User: A proline set within a helix marks the site on this target, a DUF3574 domain-containing protein from Plastoroseomonas hellenica.

Target: MLAFAGCAPQQQSECLAGTRPMVELNAYLGGNVSEADWQRFQTQILTPAFPEGMTVAWARGQWRNPDNGRQVREATRVLTILAGEDTRDRFNPVENAYRERFRQRSVLVTTRRVCGSL

Starting nanobody: QVKLEESGGGSVQTGGSLRLTCAASGRTNFNYLVGWFRQAPGKEREFVSGINWTGSNTGYADSVKGRFTISRDNAKNTVDLQMNSLKPEDTAIYYCAASPAPTVTSNEELYIYWGQGTQVTVSS

Backbone model:
Amino acid sequence: MLAFAGCAPQQQSECLAGTRPMVELNAYLGGNVSEADWQRFQTQILTPAFPEGMTVAWARGQWRNPDNGRQVREATRVLTILAGEDTRDRFNPVENAYRERFRQRSVLVTTRRVCGSL
Amino acid sequence: QVKLEESGGGSVQTGGSLRLTCAASGRTNFNYLVGWFRQAPGKEREFVSGINWTGSNTGYADSVKGRFTISRDNAKNTVDLQMNSLKPEDTAIYYCAASPAPTVTSNEELYIYWGQGTQVTVSS
Repeated sequence: MLAFAGCAPQQQSECLAGTRPMVELNAYLGGNVSEADWQRFQTQILTPAFPEGMTVAWARGQWRNPDNGRQVREATRVLTILAGEDTRDRFNPVENAYRERFRQRSVLVTTRRVCGSL
Repeated sequence: QVKLEESGGGSVQTGGSLRLTCAASGRTNFNYLVGWFRQAPGKEREFVSGINWTGSNTGYADSVKGRFTISRDNAKNTVDLQMNSLKPEDTAIYYCAASPAPTVTSNEELYIYWGQGTQVTVSS
């Protein structure tokens, strides 16, 4: 059993040489959005919001609809963005636009601090 | 859905001042770049001024620098354009618009929400 000492309290200043503190944001973008609709969303919203870049991966999402208890399975894109401390706040317009345009109840967004290099 | 509404337009004599307000409403954080555009009769719509969501980055068209000041109040979800030393060539319909971009841009295509516009008329 490995003890995970020192993980929590000092993370900001302990990046390895050649790396610096960054925020990794992951967004789980469901709703079976077609490639054509995705490309328009990317051009109009994503690229303007995060011109420094992003990575998109295909996934299969599953979740339970709280209104009727039914399992929903849907094509999902996992969007990964690495940027600065304001990344989550900068994502708000993207999240809003995705929910409105594709009539999604919510978008799961996770963040964590990482060390990275550009 | 984000909705933008302009107010503060009207008529004023050359040299006068007006303050335009862009109010945002809806069930969203208003973490948007806001820009003001204007369109005079017979002309293309043009960028006037913009401010990013923190207020740290502002921009102005050359024709208004030193006369117009943009500011925002995120507690009220408003963006104001203070227009001083107005000239007849400032006569136009003024539109506020919002963009997800992180820094000010004059590229109209990057603005995804638009208000209905407010008329500003500057007489001799």

How do they meet?

Model: All structures and outcomes here are computed predictions, not assay results. Numbering is sequential along each chain, with no antibody scheme.

That proline, target Pro93, touches binder Asn31 and Tyr32 in the CDR1 loop and Pro100 in CDR3. CDR3 also covers target Ile45, Pro48, Ala49 and Pro51. Each trial makes substitutions in the reference, the best binder so far, and is compared with it.

User: What does Thr28→Lys + Asn29→Asp + Trp53→Met + Tyr113→Arg do?

Model: The modelled interaction gets weaker. In the reference, binder Asn29 touches target Asn92, binder Trp53 rests on target Asp89, and binder Tyr113 hydrogen-bonds to target Glu100. The variant cannot be placed reliably, and no single substitution can be blamed.

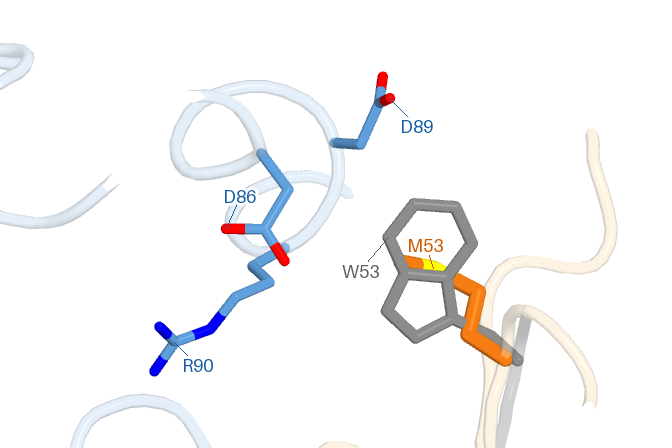
Trp53→Met is overlaid on the reference pose near target Asp86, Asp89 and Arg90, with the old side chain gray, the new orange and target residues blue. Only one of the repeated predictions is pictured each time, with dashes for its possible hydrogen bonds; the text goes by what most predictions agree on, which may be fewer bonds.

User: And Tyr32→Glu + Ile112→Gly?

Model: This greatly weakens the modelled interaction. Binder Tyr32 normally lies against target Pro93 and hydrogen-bonds to target Asn96, while binder Ile112 meets target Ile45. The new arrangement is uncertain, but stripping nonpolar surface from both loops is a plausible cause.

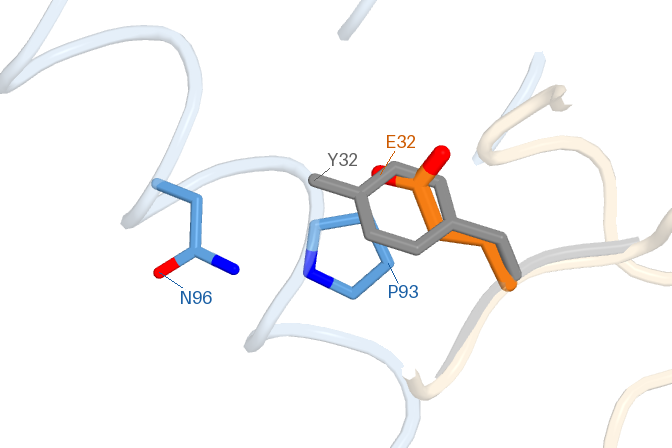
Tyr32→Glu is overlaid on the reference pose beside target Pro93 and Asn96.

User: What about Thr28→Asn + Asn29→Met + Pro100→Phe + Ile112→Val?

Model: Predicted binding is far weaker, with no dependable pose. Binder Pro100 nestles among target Ile45, Ala49 and Pro93 in the reference, where phenylalanine may be too large.

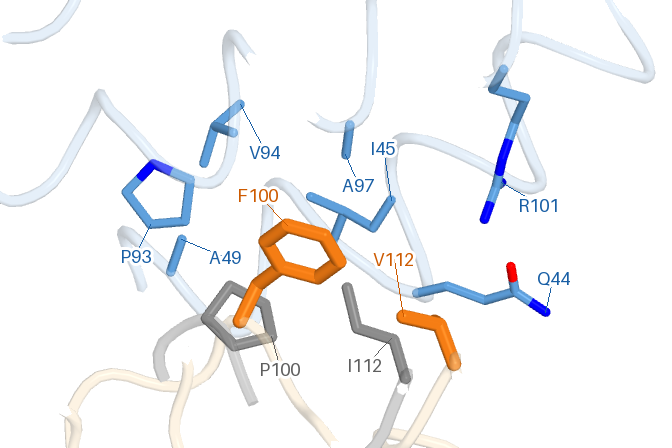
Pro100→Phe + Ile112→Val appears with target Ile45, Ala49, Pro93 and Ala97.

User: How does Tyr32→Arg + Trp53→Gln fare?

Model: The modelled interaction is about unchanged, and the reference stays. The binder adopts a different pose, in which its Arg32 forms a salt bridge with target Asp89 and its Gln53 makes no lasting contact. The charge pair may offset the lost aromatic contacts.

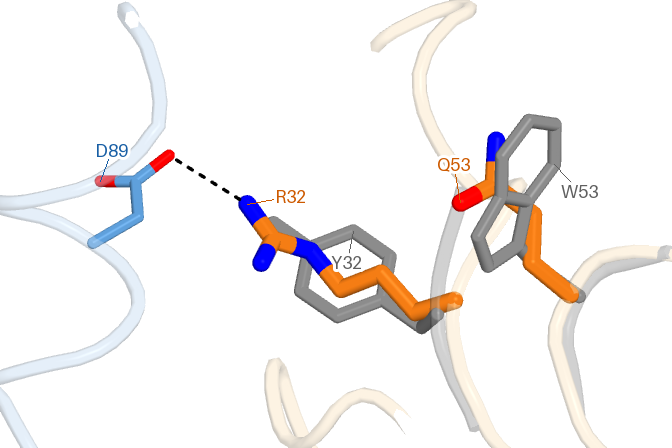
Tyr32→Arg + Trp53→Gln appears near target Asp89, with the old binder overlaid on the new pose.

User: What happens with Pro100→Lys + Ile112→Leu?

Model: A much weaker modelled interaction results. Both original residues touch target Ile45, and the variant has no trustworthy placement. Lysine may bring an unpaired charge onto this nonpolar patch, and losing proline could loosen the loop.

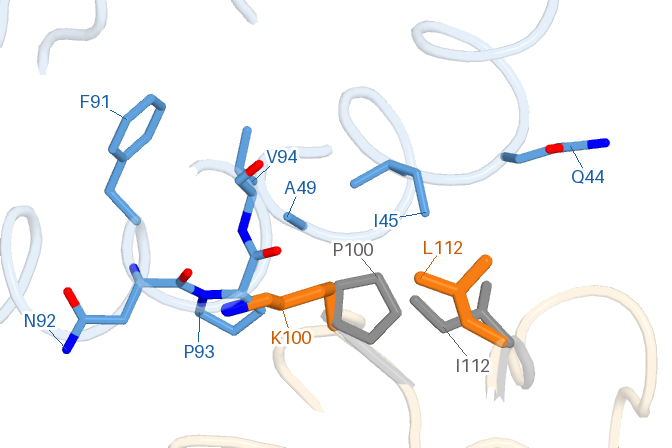
Pro100→Lys + Ile112→Leu is overlaid on the reference pose near target Ile45, Ala49 and Pro93.

User: And Pro102→Val + Leu110→Val?

Model: The modelled interaction gets much stronger, and this becomes the reference. Binder Val102 keeps proline's contacts with target Ala49 and Pro51 and adds a backbone-to-backbone hydrogen bond with target Pro48. Proline lacks a backbone NH, so supplying one plausibly explains the gain, although the trial does not isolate it.

Binder Val110 still touches target Pro48. Target Gln44 gains a backbone hydrogen bond from binder Glu109 and contact with binder Ile112. Meanwhile, binder Asn31 leaves target Asn92, and binder Pro100 leaves target Ala49.

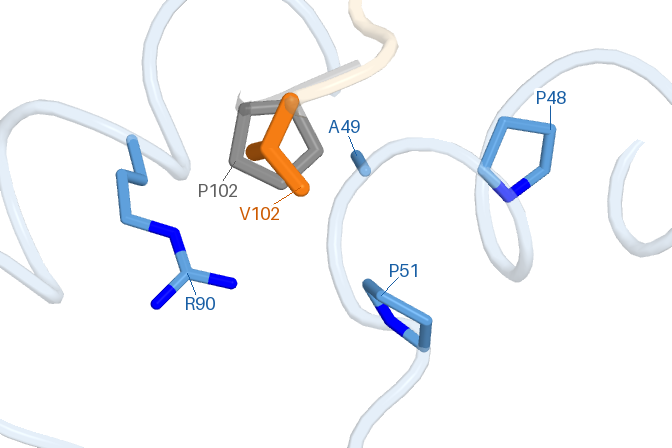
Pro102→Val is shown with target Pro48, Ala49, Pro51 and Arg90.

User: What comes of Tyr32→Met + Ile112→Met?

Model: Predicted binding weakens sharply. Binder Met32 still meets target Pro93, and binder Met112 keeps target Ile45 while trading target Gln44 for Ala97. Binder Trp53 loses target Asp89. These modest shifts do not fully explain so large a drop.

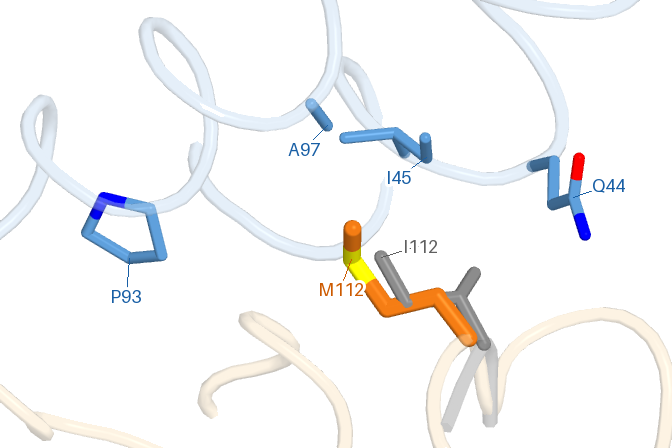
Ile112→Met is shown with target Gln44, Ile45, Pro93 and Ala97.

User: How about Asn31→Tyr + Trp53→Tyr + Val102→Ile + Val110→Leu?

Model: This strengthens the modelled interaction and becomes the reference. Where binder Asn31 hydrogen-bonds to the backbone of target Asp89, the longer Tyr31 bonds to target Asp86 and lies across target Asp89, Arg90 and Pro93. Binder Ile102 keeps valine's contacts and also reaches target Arg90, while the restored binder Leu110 touches target Gln44 as well as Pro48.

Binder Tyr53 has no stable contact, and binder Pro100 loses target Pro93. The broader packing probably outweighs these losses, but the credit belongs to the whole set.

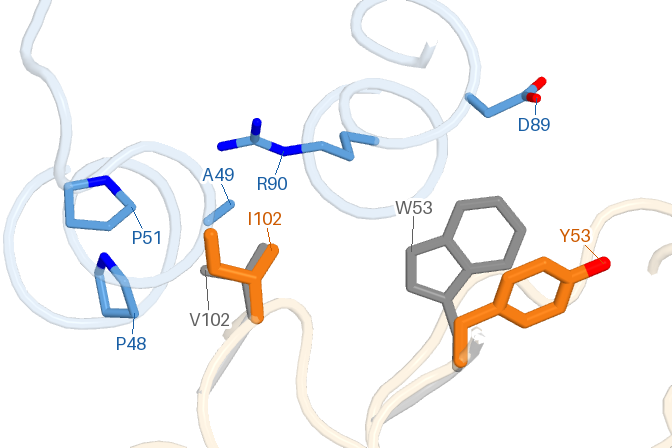
Val102→Ile + Trp53→Tyr appears with target Pro48, Pro51, Asp89 and Arg90.

User: What does Arg27→Ile + Tyr31→Phe + Tyr32→Gly + Ile102→Trp do?

Model: The modelled interaction is far weaker, and the pose is unresolved. The substitutions remove the groups through which binder Arg27 and Tyr32 hydrogen-bond to target Asn96, and binder Tyr31 to target Asp86. Tryptophan may also crowd the surface around target Pro51.

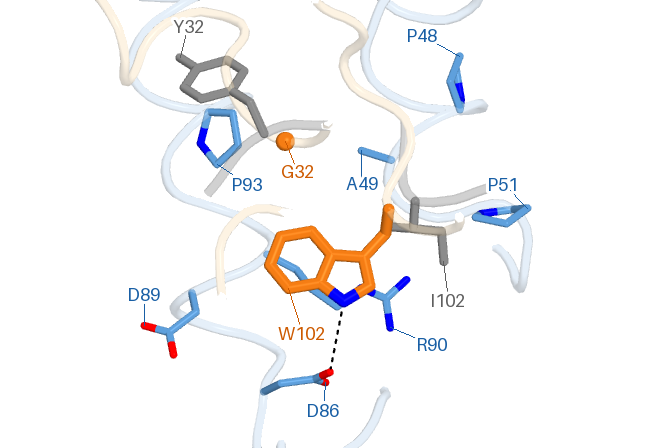
Ile102→Trp + Tyr32→Gly appears with target Pro48, Pro51, Arg90 and Pro93.

User: And Pro100→Ile + Tyr113→Arg?

Model: Much weaker binding is predicted, without a reliable pose. In the reference, binder Pro100 touches target Ile45, and binder Tyr113 both leans on and hydrogen-bonds to target Glu100. Isoleucine is nonpolar and arginine could pair with glutamate, so shape may matter more here than matching chemistry.

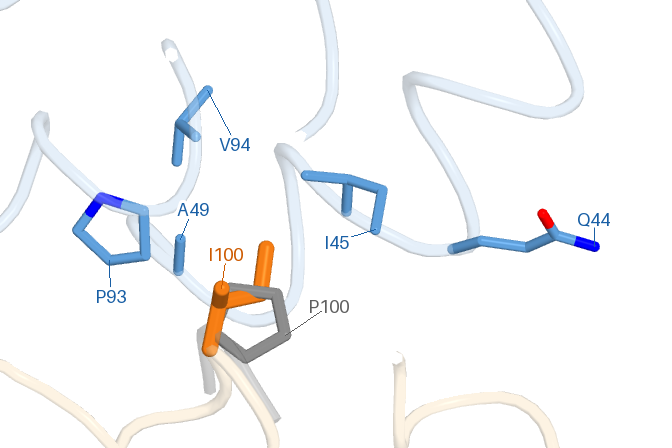
Pro100→Ile is shown with target Ile45, Ala49 and Pro93.

User: What about Arg27→Leu + Pro100→Arg + Ala101→Tyr + Ile112→Asn?

Model: The modelled interaction weakens greatly. Binder Arg27 sits near the like-charged target Arg99, but replacing it also sacrifices its hydrogen bond to target Asn96. Binder Pro100, Ala101 and Ile112 cover the patch around target Ile45 and Pro48, which probably suits bulky or polar replacements poorly. The variant's own contacts are uncertain.

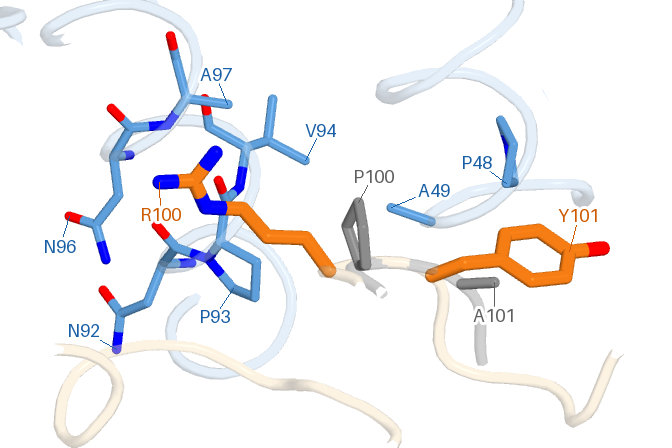
Ala101→Tyr + Pro100→Arg is overlaid on the reference pose near target Pro48, Ala49 and Pro93.

User: How does Tyr32→Trp + Ile112→Tyr fare?

Model: It gives a far weaker modelled interaction and no clear placement. Tryptophan may not reproduce tyrosine's hydrogen bond to target Asn96, and a ring may not fit where binder Ile112 meets target Gln44 and Ile45.

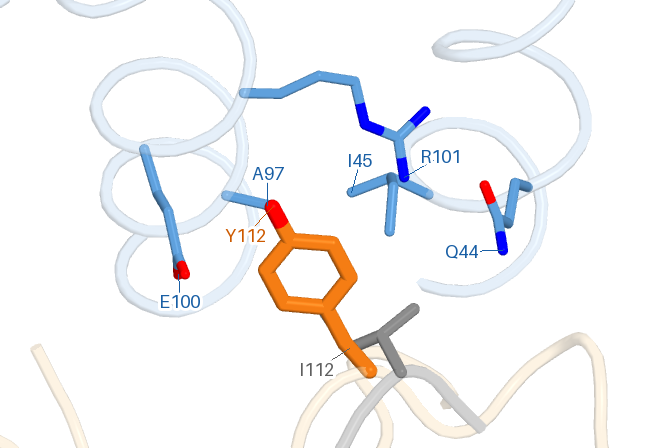
Ile112→Tyr is shown with target Gln44, Ile45, Ala97 and Glu100.

User: And Tyr32→Phe + Ile112→Leu?

Model: Predicted binding gets weaker. Binder Phe32 keeps target Pro93 but lacks the hydroxyl that bonds to target Asn96, while binder Leu112 retains isoleucine's partners. Target Pro93 gains binder Pro100 but loses binder Tyr31, and binder Ile102 leaves target Ala49. The missing hydrogen bond is a likely cost, though leucine's different branching could contribute.

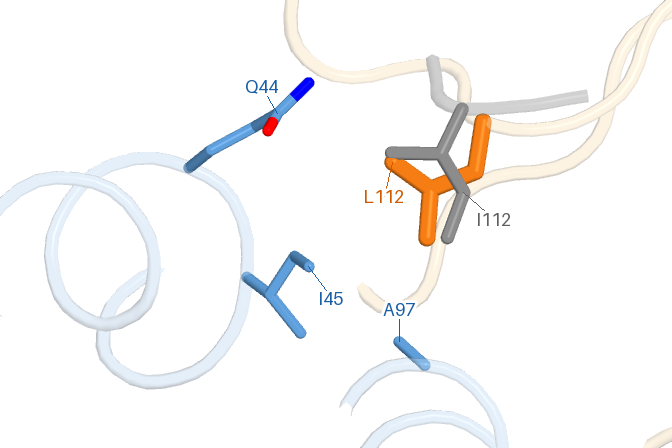
Ile112→Leu is shown with target Gln44, Ile45 and Ala97.

User: What happens with Asn29→Asp + Tyr31→Asn + Ile102→Pro + Thr103→Arg?

Model: The modelled interaction becomes much weaker, with no convincing pose. In the reference, binder Asn29 only grazes target Asn92, and binder Thr103 has no regular partner. Likelier causes are losing tyrosine's reach to target Asp86 and the backbone NH that bonds to target Pro48, though the new charges may matter.

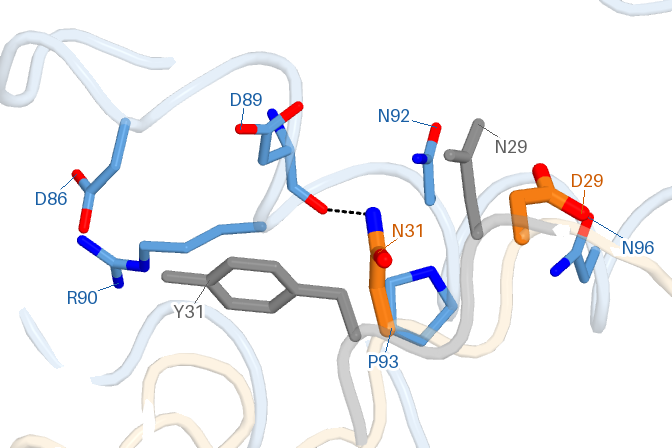
Tyr31→Asn + Asn29→Asp appears with target Asp86, Asp89, Asn92 and Pro93.

User: What about Tyr31→Phe + Ala101→Val?

Model: Modelled binding is far weaker, and the variant's position is unclear. Phenylalanine cannot keep the hydrogen bond to target Asp86, and valine adds bulk where binder Ala101 meets target Pro48. Either could be responsible.

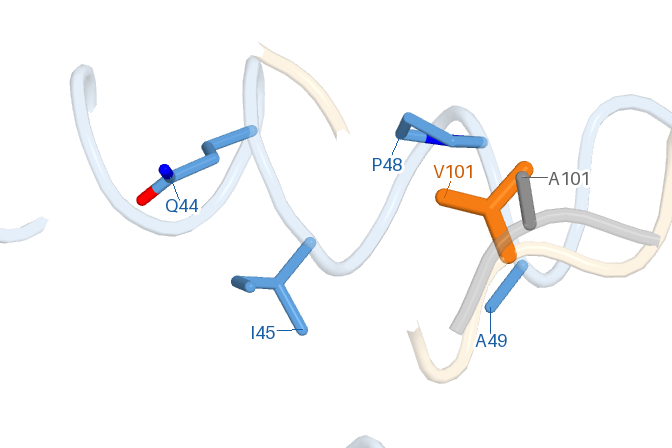
Ala101→Val is overlaid on the reference pose near target Ile45, Pro48 and Ala49.

User: Which design is best overall?

Model: The one carrying Asn31→Tyr + Trp53→Tyr + Pro102→Ile relative to the start. Its modelled interaction is much stronger than the starting nanobody's, and its interface is predicted with moderate confidence.

Final nanobody: QVKLEESGGGSVQTGGSLRLTCAASGRTNFYYLVGWFRQAPGKEREFVSGINYTGSNTGYADSVKGRFTISRDNAKNTVDLQMNSLKPEDTAIYYCAASPAITVTSNEELYIYWGQGTQVTVSS

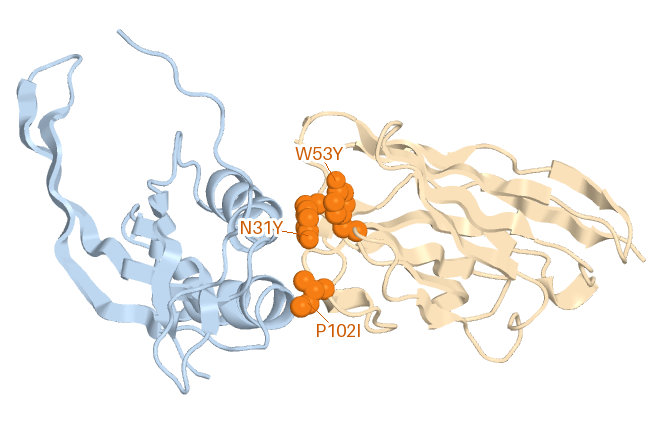
The final complex shows the target in pale blue and the binder in pale orange, with side chains that differ from the start as orange spheres.

User: What does this target want from a binder?

Model: The predictions favor a nonpolar CDR3 surface over target Gln44, Ile45 and Pro48, supplied by compact binder Pro100 and Ala101 and aliphatic Leu110 and Ile112. At binder position 102, they favor isoleucine or valine, with a backbone NH available to target Pro48.

On the rest of the site, they favor tyrosines that both pack and hydrogen-bond: binder Tyr31 and Tyr32 cover target Pro93 and bond to target Asp86 and Asn96 respectively, while binder Tyr113 engages target Glu100. Contact from binder position 53 appears dispensable.

They argue against proline at binder position 102, removing the CDR1 tyrosine hydroxyls, and adding bulk or charge at binder positions 100, 101 and 112. Because every trial combines substitutions, each of these preferences is an inference.